The target is a dinitrogenase iron-molybdenum cofactor biosynthesis domain-containing protein from Anaerocolumna jejuensis DSM 15929.

Target sequence: MSYRVGFASIDGAVVDEHFGSARYWQIYDIDAKETFVETRKTAAKCAGHCEGGFDHILAVLDDCDALFVSRIGESAAAVMIAKGKRVFEAQGAVEDIIAELIENDYWSMSHGSDI

Starting minibinder sequence: NKSRKFREWWESEDIDPDQALEIALEALLIIFLENKKSPNYLIRLRLYMSAYFRLEREFERLKREGLSNREFKRRLYEAFEEIERDFIRELAQQ

Backbone model:
Amino acid sequence: MSYRVGFASIDGAVVDEHFGSARYWQIYDIDAKETFVETRKTAAKCAGHCEGGFDHILAVLDDCDALFVSRIGESAAAVMIAKGKRVFEAQGAVEDIIAELIENDYWSMSHGSDI
Amino acid sequence: NKSRKFREWWESEDIDPDQALEIALEALLIIFLENKKSPNYLIRLRLYMSAYFRLEREFERLKREGLSNREFKRRLYEAFEEIERDFIRELAQQ
């Protein structure tokens, strides 16, 4: 089963951007192996206007089943949980996180796999 | 102890099954943030993701069983307690 993830990473080597200020997202499709899809950009900040401040990120990353960021505040995480978007803190090499995802098949467990 | 929000939900007479998963996931997040141990981020990520998806599975299973509100709350609370206990135990081994 294939799923899509986004890594908050400036150059694709390390997850290094905080959720609230992330500008670059490296998009991958994951199944038995990873496939790089593209780099997407998001606006880091809504100057003086934060109503729906997460709407832009959610729209740009709507197709992602999960996001990986170096840090997310409790308040922002609660909003993302309420919107049904999975956001995980991970401060490390993108390739290591991808290997973890491939080896552990989290989405099969979530979708009621027989095994 | 459980997150304040999840305990408040547990003690509340208002039952909104659609909000129960959100509240449980918020409680799990707070526990994760309060139990950061150095320095192996990948193991911490693995443990948190395992707990997160396990909680999603338990919620969906319980929702499909057609339980009374009282029974749903009890079962979900028990599931959360097991997940929390396992998560904290595994983190402490790091």

All structures and binding outcomes here are computed predictions, and none comes from a laboratory measurement.

If we give the starting binder tryptophan in place of Glu26, leucine in place of Tyr41 and aspartate in place of Glu56, should we expect improvement? No, expect a large decline. In the binder's second helix, Trp26 still meets the target's Ala78 but loses Ile81. In its third helix, Leu41 keeps the target's Gln91 but gives up Gly92 and a hydrogen bond to the Ala93 backbone. Asp56 preserves the salt bridge to the target's Arg86 and the hydrogen bond to Ser110. The lost contacts may matter, but no replacement is isolated. The starting design remains the parent, the best so far.

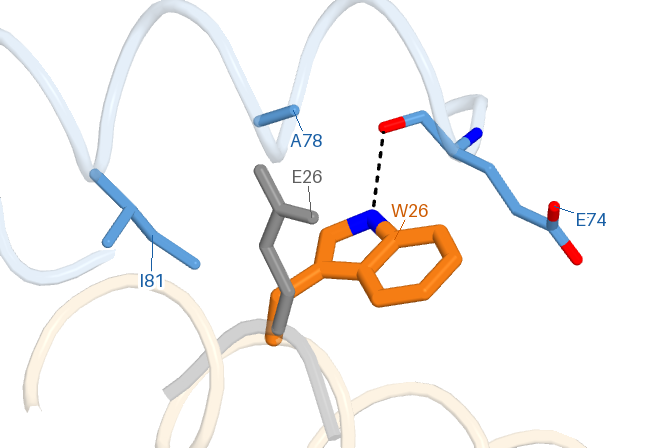
Tryptophan in place of Glu26 near the target's Glu74, Ala78 and Ile81, with the old side chain gray, the new one orange and target residues blue. Dashes in these pictures mark polar contacts in a single prediction; the description keeps to bonds found in a majority of the models.

Would a candidate with tryptophan in place of Leu29 and methionine in place of both Ser50 and Arg57 bind better or worse than the parent? Neither; the prediction is about the same. Leu29, in the second helix, touches the target's Ala77, while the broader tryptophan also covers Ile72, Gly73 and Glu74. In the third helix, Met50 settles against the target's Tyr106, but Met57 loses Ser110 and only grazes Met109. Gains and losses may cancel, and the parent stays.

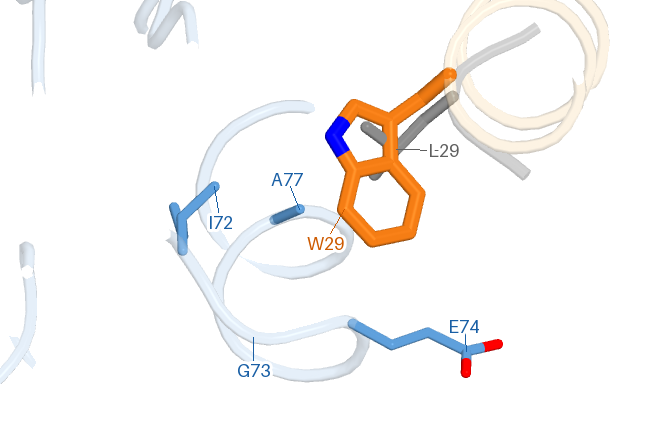
Tryptophan in place of Leu29, with the target's Ile72, Gly73, Glu74 and Ala77.

Does methionine in place of Tyr48 enhance binding? No, it is predicted to reduce binding. The tyrosine, in the third helix, rests against the target's Phe88, whereas methionine merely brushes Phe88 and Glu89. The binder's Leu42, Leu45 and Met49 also lose the target's Asp96, Ala90 and Phe68, respectively. Binder Leu33 gains target Glu89, but binder Glu34 approaches the like-charged target Glu74. A flexible chain seems to support this helix less well than the tyrosine ring.

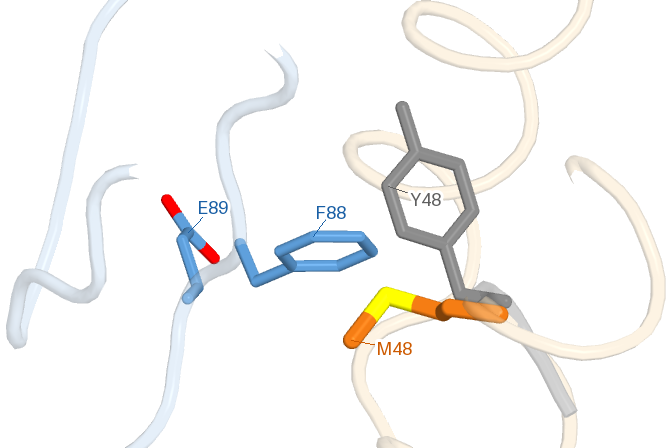
Methionine in place of Tyr48, beside the target's Phe88 and Glu89.

With aspartate in place of Glu26, tyrosine in place of Lys36 and arginine in place of Glu56, is predicted binding stronger or weaker? Much weaker. The candidate has no reliable docked arrangement, so only the old contacts can guide us. Glu26 lies against the target's Ala78 and Ile81, the loop residue Lys36 skims its Glu89, and Glu56 pairs with its Arg86. Arginine at 56 would turn that attraction into repulsion, a plausible but unisolated cause.

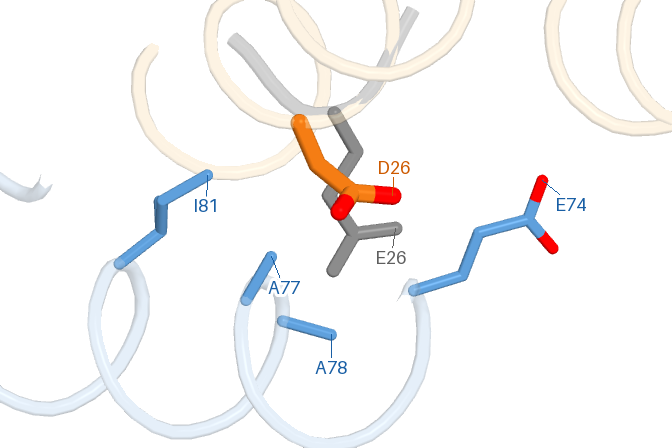
Aspartate in place of Glu26, with the target's Glu74, Ala77, Ala78 and Ile81.

Briefly, what do asparagine in place of Glu22, leucine in place of Tyr48 and lysine in place of Ser50 do to binding? Together they are predicted to impair it. Asn22, in the second helix, keeps the target's Ile81 but loses Ala82. Leu48 still meets the target's Phe88, and Lys50, like serine, hardly reaches its Tyr106. Other contacts shift much as they do with methionine at 48: binder Met49 loses target Phe68, and binder Glu34 nears target Glu74. That resemblance casts suspicion on the removal of Tyr48.

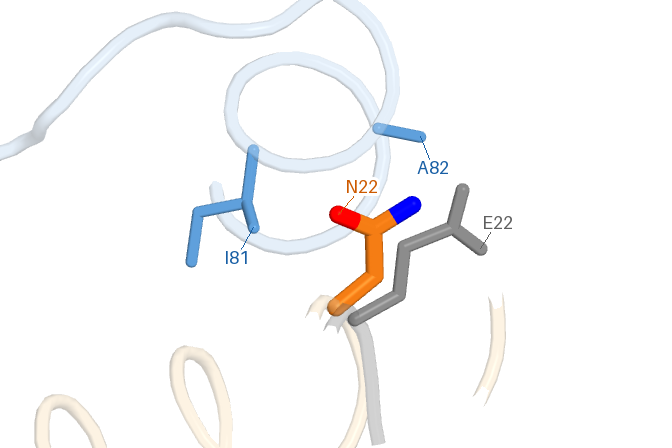
Asparagine in place of Glu22, near the target's Ile81 and Ala82.

If we introduce proline in place of Tyr41, phenylalanine in place of Met49 and glutamine in place of Phe53, should the binder improve? No, expect a steep decline. No dependable complex emerges. In the parent's third helix, Met49 nestles among the target's Phe68, Phe88, Leu101, Tyr106 and Trp107, and Phe53 covers Arg86, Phe88, Tyr106, Trp107 and Ser110. A rigid ring at 49 and a polar amide at 53 may suit this aromatic patch poorly. Proline also removes Tyr41's hydrogen bond, and the effects cannot be separated.

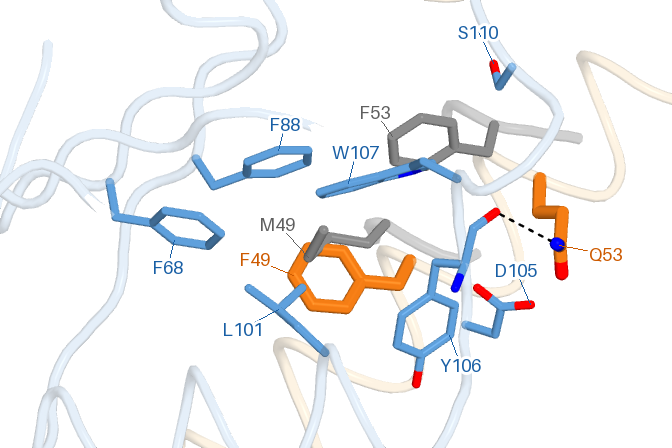
Phenylalanine in place of Met49 and glutamine in place of Phe53, with target residues including Phe68, Phe88, Leu101, Tyr106 and Trp107.

Would a candidate with histidine in place of Tyr48, glutamine in place of Tyr52 and proline in place of Glu56 bind the target better or worse than the parent? Far worse, by prediction. His48 and Gln52 both keep the target's Phe88, but Gln52 lacks the tyrosine's contact with Arg86. Pro56 can form neither the salt bridge to the target's Arg86 nor the hydrogen bond to Ser110, and proline tends to disrupt helices. The loosened hold on Arg86 probably contributes.

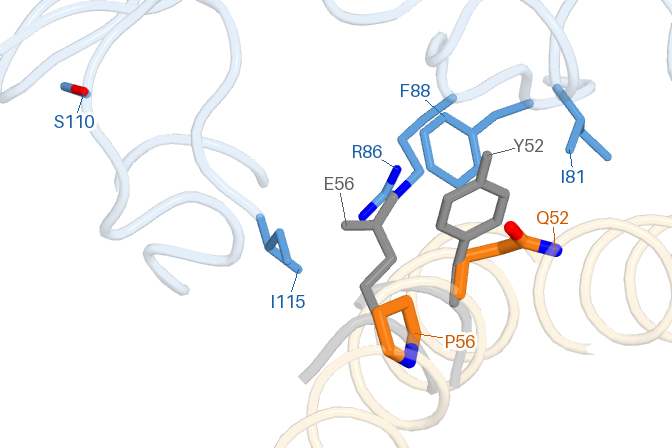
Glutamine in place of Tyr52 and proline in place of Glu56, with target residues including Arg86, Phe88 and Ser110.

Does tyrosine in place of Leu45 enhance binding? No, predicted binding falls sharply. Leu45, in the third helix, fits among the target's Phe68, Phe88, Ala90 and Ile97, while the tyrosine candidate finds no convincing position on the target. This replacement acts alone, and the likely explanation is that a long ring with a polar tip overfills a snug hydrophobic pocket.

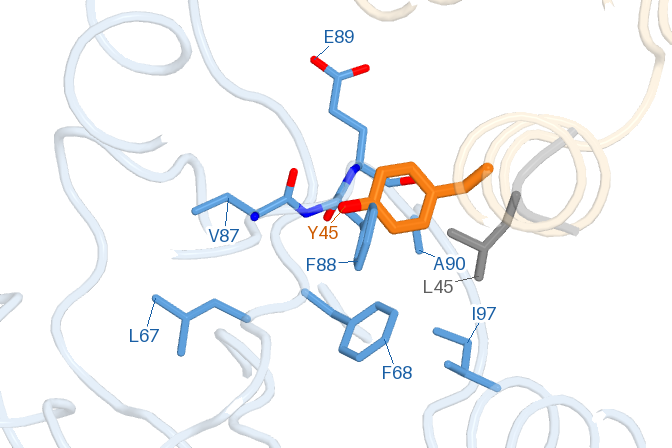
Tyrosine in place of Leu45, laid onto the parent's pose, with target residues including Phe68, Phe88, Ala90 and Ile97.

Is stronger or weaker the word for a candidate with glycine in place of Glu26, valine in place of Met49 and proline in place of Arg57? Much weaker, the prediction says. Its placement is too uncertain to read new contacts. Glycine offers no side chain to the target's Ala78 and Ile81, valine lacks methionine's reach into the aromatic patch, and proline replaces a residue lying against the target's Met109 and Ser110. Glycine and proline may also destabilize their helices.

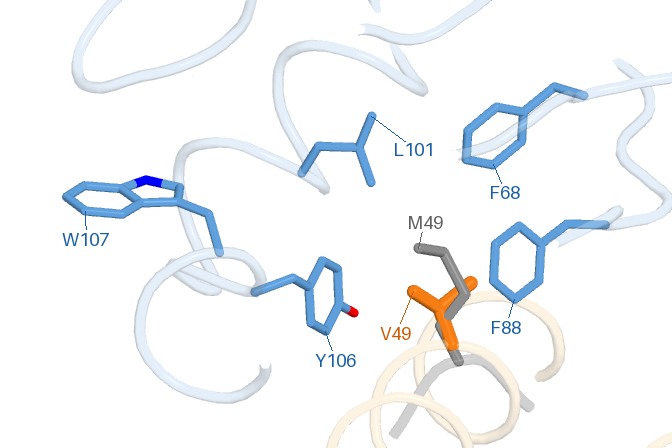
Valine in place of Met49, with the target's Phe68, Phe88, Leu101, Tyr106 and Trp107.

What, in short, does isoleucine in place of Leu29 do to binding? It has no meaningful predicted effect. Isoleucine keeps the target's Ala77 and adds Ile81, while binder Arg44 gains a salt bridge to target Glu89. The added contacts bring no clear benefit, so the parent keeps leucine.

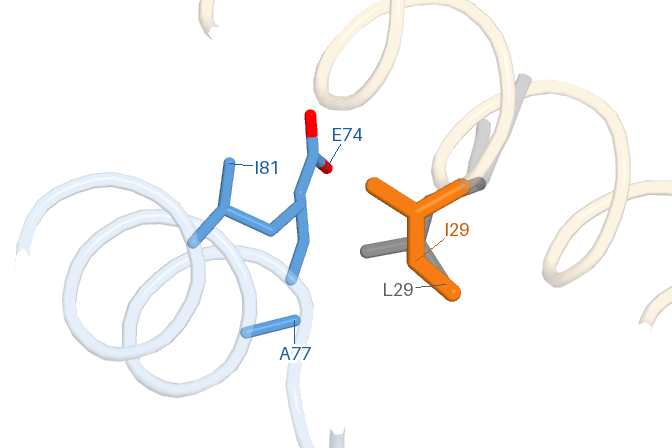
Isoleucine in place of Leu29, near the target's Glu74, Ala77 and Ile81.

If we put leucine in place of Ile30, should we expect improvement? No, expect no meaningful change. Both side chains lean from the second helix onto the target's Glu74. They match in size and hydrophobicity, and this contact seems indifferent to their branching.

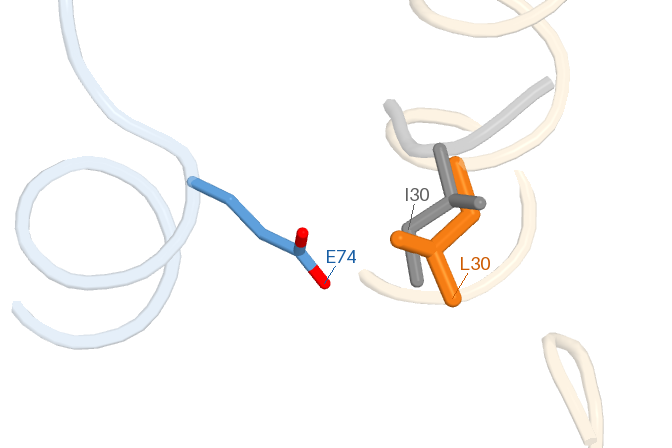
Leucine in place of Ile30, beside the target's Glu74.

Would the candidate with serine in place of Lys36 bind the target better or worse than the parent? Neither; it is modelled as about the same. The lysine only skims the target's Glu89 from a loop, and serine makes no persistent contact. So marginal an interaction apparently costs little to lose. The starting design is still the parent.

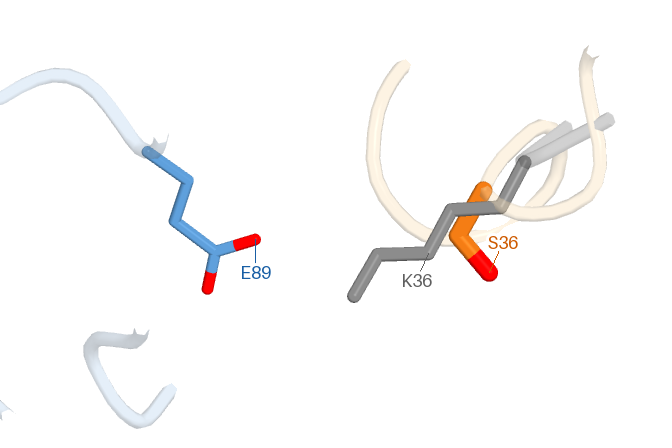
Serine in place of Lys36, with the target's Glu89.

Does asparagine in place of Glu22, on its own, enhance binding? Yes, it is predicted to enhance binding. Glutamate touches the target's Ile81 and Ala82, and the shorter asparagine only Ile81, so the contacts do not explain the gain. Removing a charge beside nonpolar residues may help. The result also suggests that the earlier Asn22 combination suffered from Leu48 or Lys50. This candidate becomes the parent.

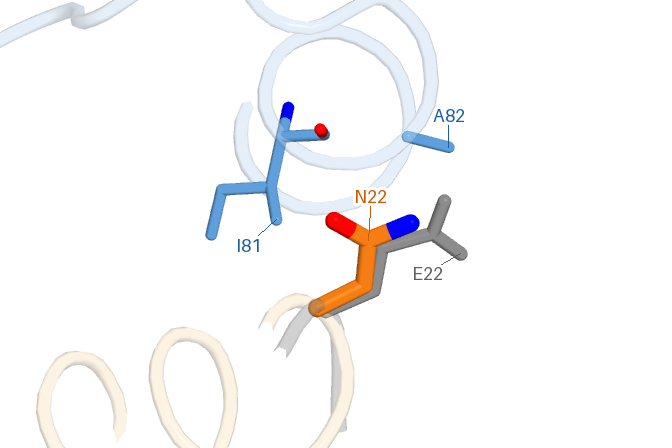
Asparagine in place of Glu22, with the target's Ile81 and Ala82.

With glutamate in place of Pro39, phenylalanine in place of Met49 and methionine in place of Glu56, is predicted binding stronger or weaker? Much weaker than the new parent's. No trustworthy binding arrangement appears. Pro39 has no lasting target contact, though it may shape its loop. Phe49 changes the fit in the aromatic patch, and neutral Met56 cannot form a salt bridge with the target's Arg86. Any of these could contribute.

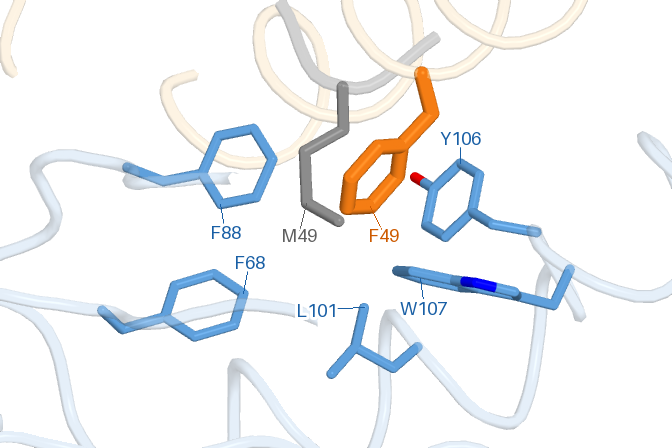
Phenylalanine in place of Met49, among the target's Phe68, Phe88, Leu101, Tyr106 and Trp107.

Briefly, how do phenylalanine in place of both Leu29 and Met49, and arginine in place of Glu60, affect binding? They are predicted to impair it. Phe29 adds the target's Ile72 and Glu74 to Ala77, and Arg60, in the third helix, just grazes its Gly112 and Asp114. Phe49 enters the aromatic patch but loses the target's Trp107. Binder Leu45 also loses target Phe68, and binder Tyr41 loses its hydrogen bond to the target backbone. A ring can thus be accommodated at 49, but perhaps only by unsettling its neighbors.

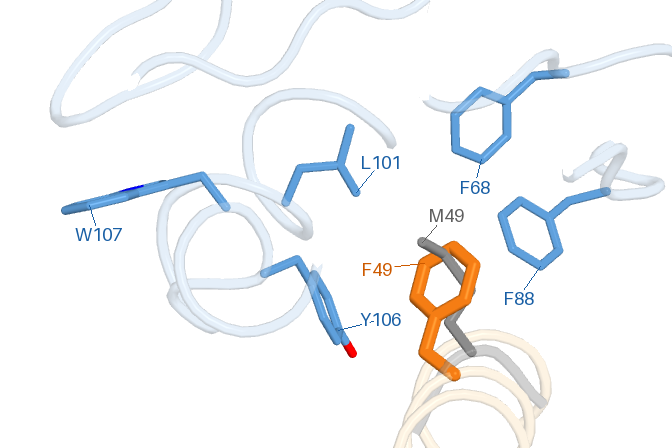
Phenylalanine in place of Met49, shown with the target's Phe68, Phe88, Leu101, Tyr106 and Trp107.

If we introduce methionine in place of Leu29, valine in place of Leu45 and serine in place of Glu56, should the binder improve? No, expect a large decline. The candidate cannot be placed with confidence. Valine may underfill the pocket by the target's Phe68 and Ile97, and serine gives up the charge pairing with its Arg86. These are likelier causes than Met29, since that position tolerates other hydrophobic residues.

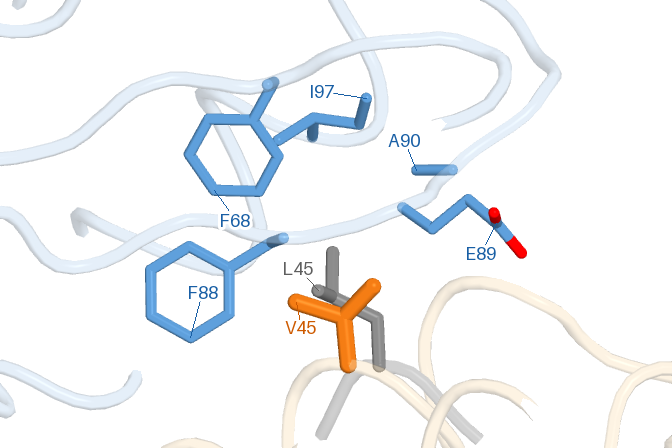
Valine in place of Leu45, with the target's Phe68, Phe88, Glu89, Ala90 and Ile97.

Would a candidate with isoleucine in place of Phe53 bind better or worse than the parent? Far worse, according to the prediction. Isoleucine keeps the target's Arg86, Tyr106 and Ser110 but loses Phe88 and Trp107. Farther away, binder Glu26 loses target Ile81 and binder Leu45 loses target Ala90. Hydrophobicity alone appears insufficient here, and the ring's breadth is probably what spans the target's aromatic residues.

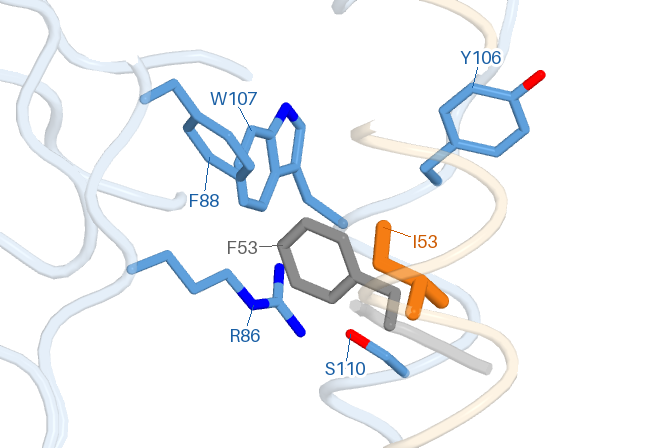
Isoleucine in place of Phe53, with the target's Arg86, Phe88, Tyr106, Trp107 and Ser110.

Do tyrosine in place of Phe32, lysine in place of Leu33 and proline in place of Tyr41 enhance binding? Yes, together they are predicted to enhance it. In the second helix, Tyr32 keeps phenylalanine's contact with the target's Glu89 and adds a hydrogen bond to that residue's backbone. Lys33 trades leucine's contact with the target's Glu74 for a salt bridge to Glu89 and a hydrogen bond to the Ile72 backbone. Pro41, near the start of the third helix where proline is more easily tolerated, only brushes the target's Gln91. Binder Leu29 loses target Ala77, and binder Lys36 loses a salt bridge to Glu89 seen in the parent. The new polar bonds plausibly outweigh these losses, though no replacement earns individual credit. All three are carried forward.

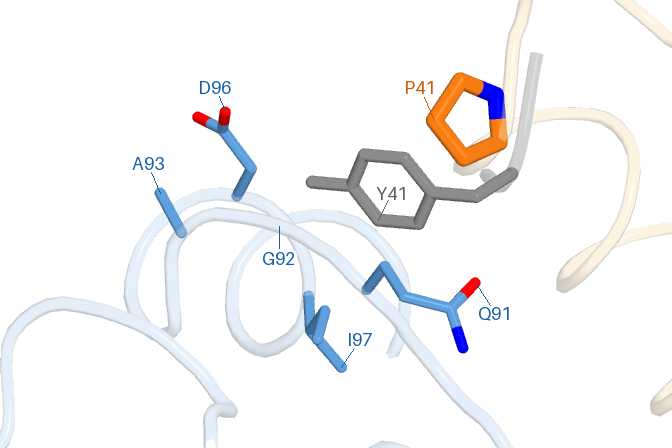
Proline in place of Tyr41, with the target's Gln91, Gly92, Ala93, Asp96 and Ile97.

The best design overall carries Asn22, Tyr32, Lys33 and Pro41. It is predicted to bind better than the starting design, and its interface is modelled with confidence.

Its sequence is: NKSRKFREWWESEDIDPDQALNIALEALLIIYKENKKSPNPLIRLRLYMSAYFRLEREFERLKREGLSNREFKRRLYEAFEEIERDFIRELAQQ

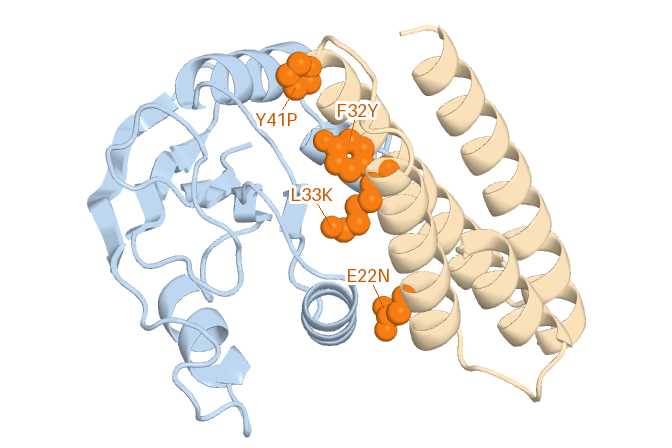
The whole final complex, with the target pale blue, the binder pale orange and the side chains that differ from the start as orange spheres.

The predictions favor a binder whose third helix fits the target's hydrophobic surface closely. That means leucine at 45 against the target's Phe68, Ala90 and Ile97, flexible methionine at 49 among its aromatic residues, and phenylalanine at 53 across its Phe88 and Trp107. Tyrosine at 48 is preferred against Phe88. Around this core, the best design keeps Tyr52 and an acidic residue at 56 against the target's Arg86, and Arg46 paired with its Glu100.

On the second helix, the predictions favor neutral asparagine at 22 and, as a set with Pro41, a hydrogen-bonding tyrosine at 32 and a positive lysine at 33 facing the target's Glu89. Positions 29 and 30 accept other hydrophobic side chains, position 36 accepts serine, and Tyr41's hydrogen bond is dispensable in the best design.

The clearest things to avoid are a bulky ring at 45 and the loss of the ring at 48 or 53. Replacing Glu26, Met49 or Glu56, shrinking Leu45, or putting proline well inside a helix also looks unfavorable, though that evidence comes only from combined replacements.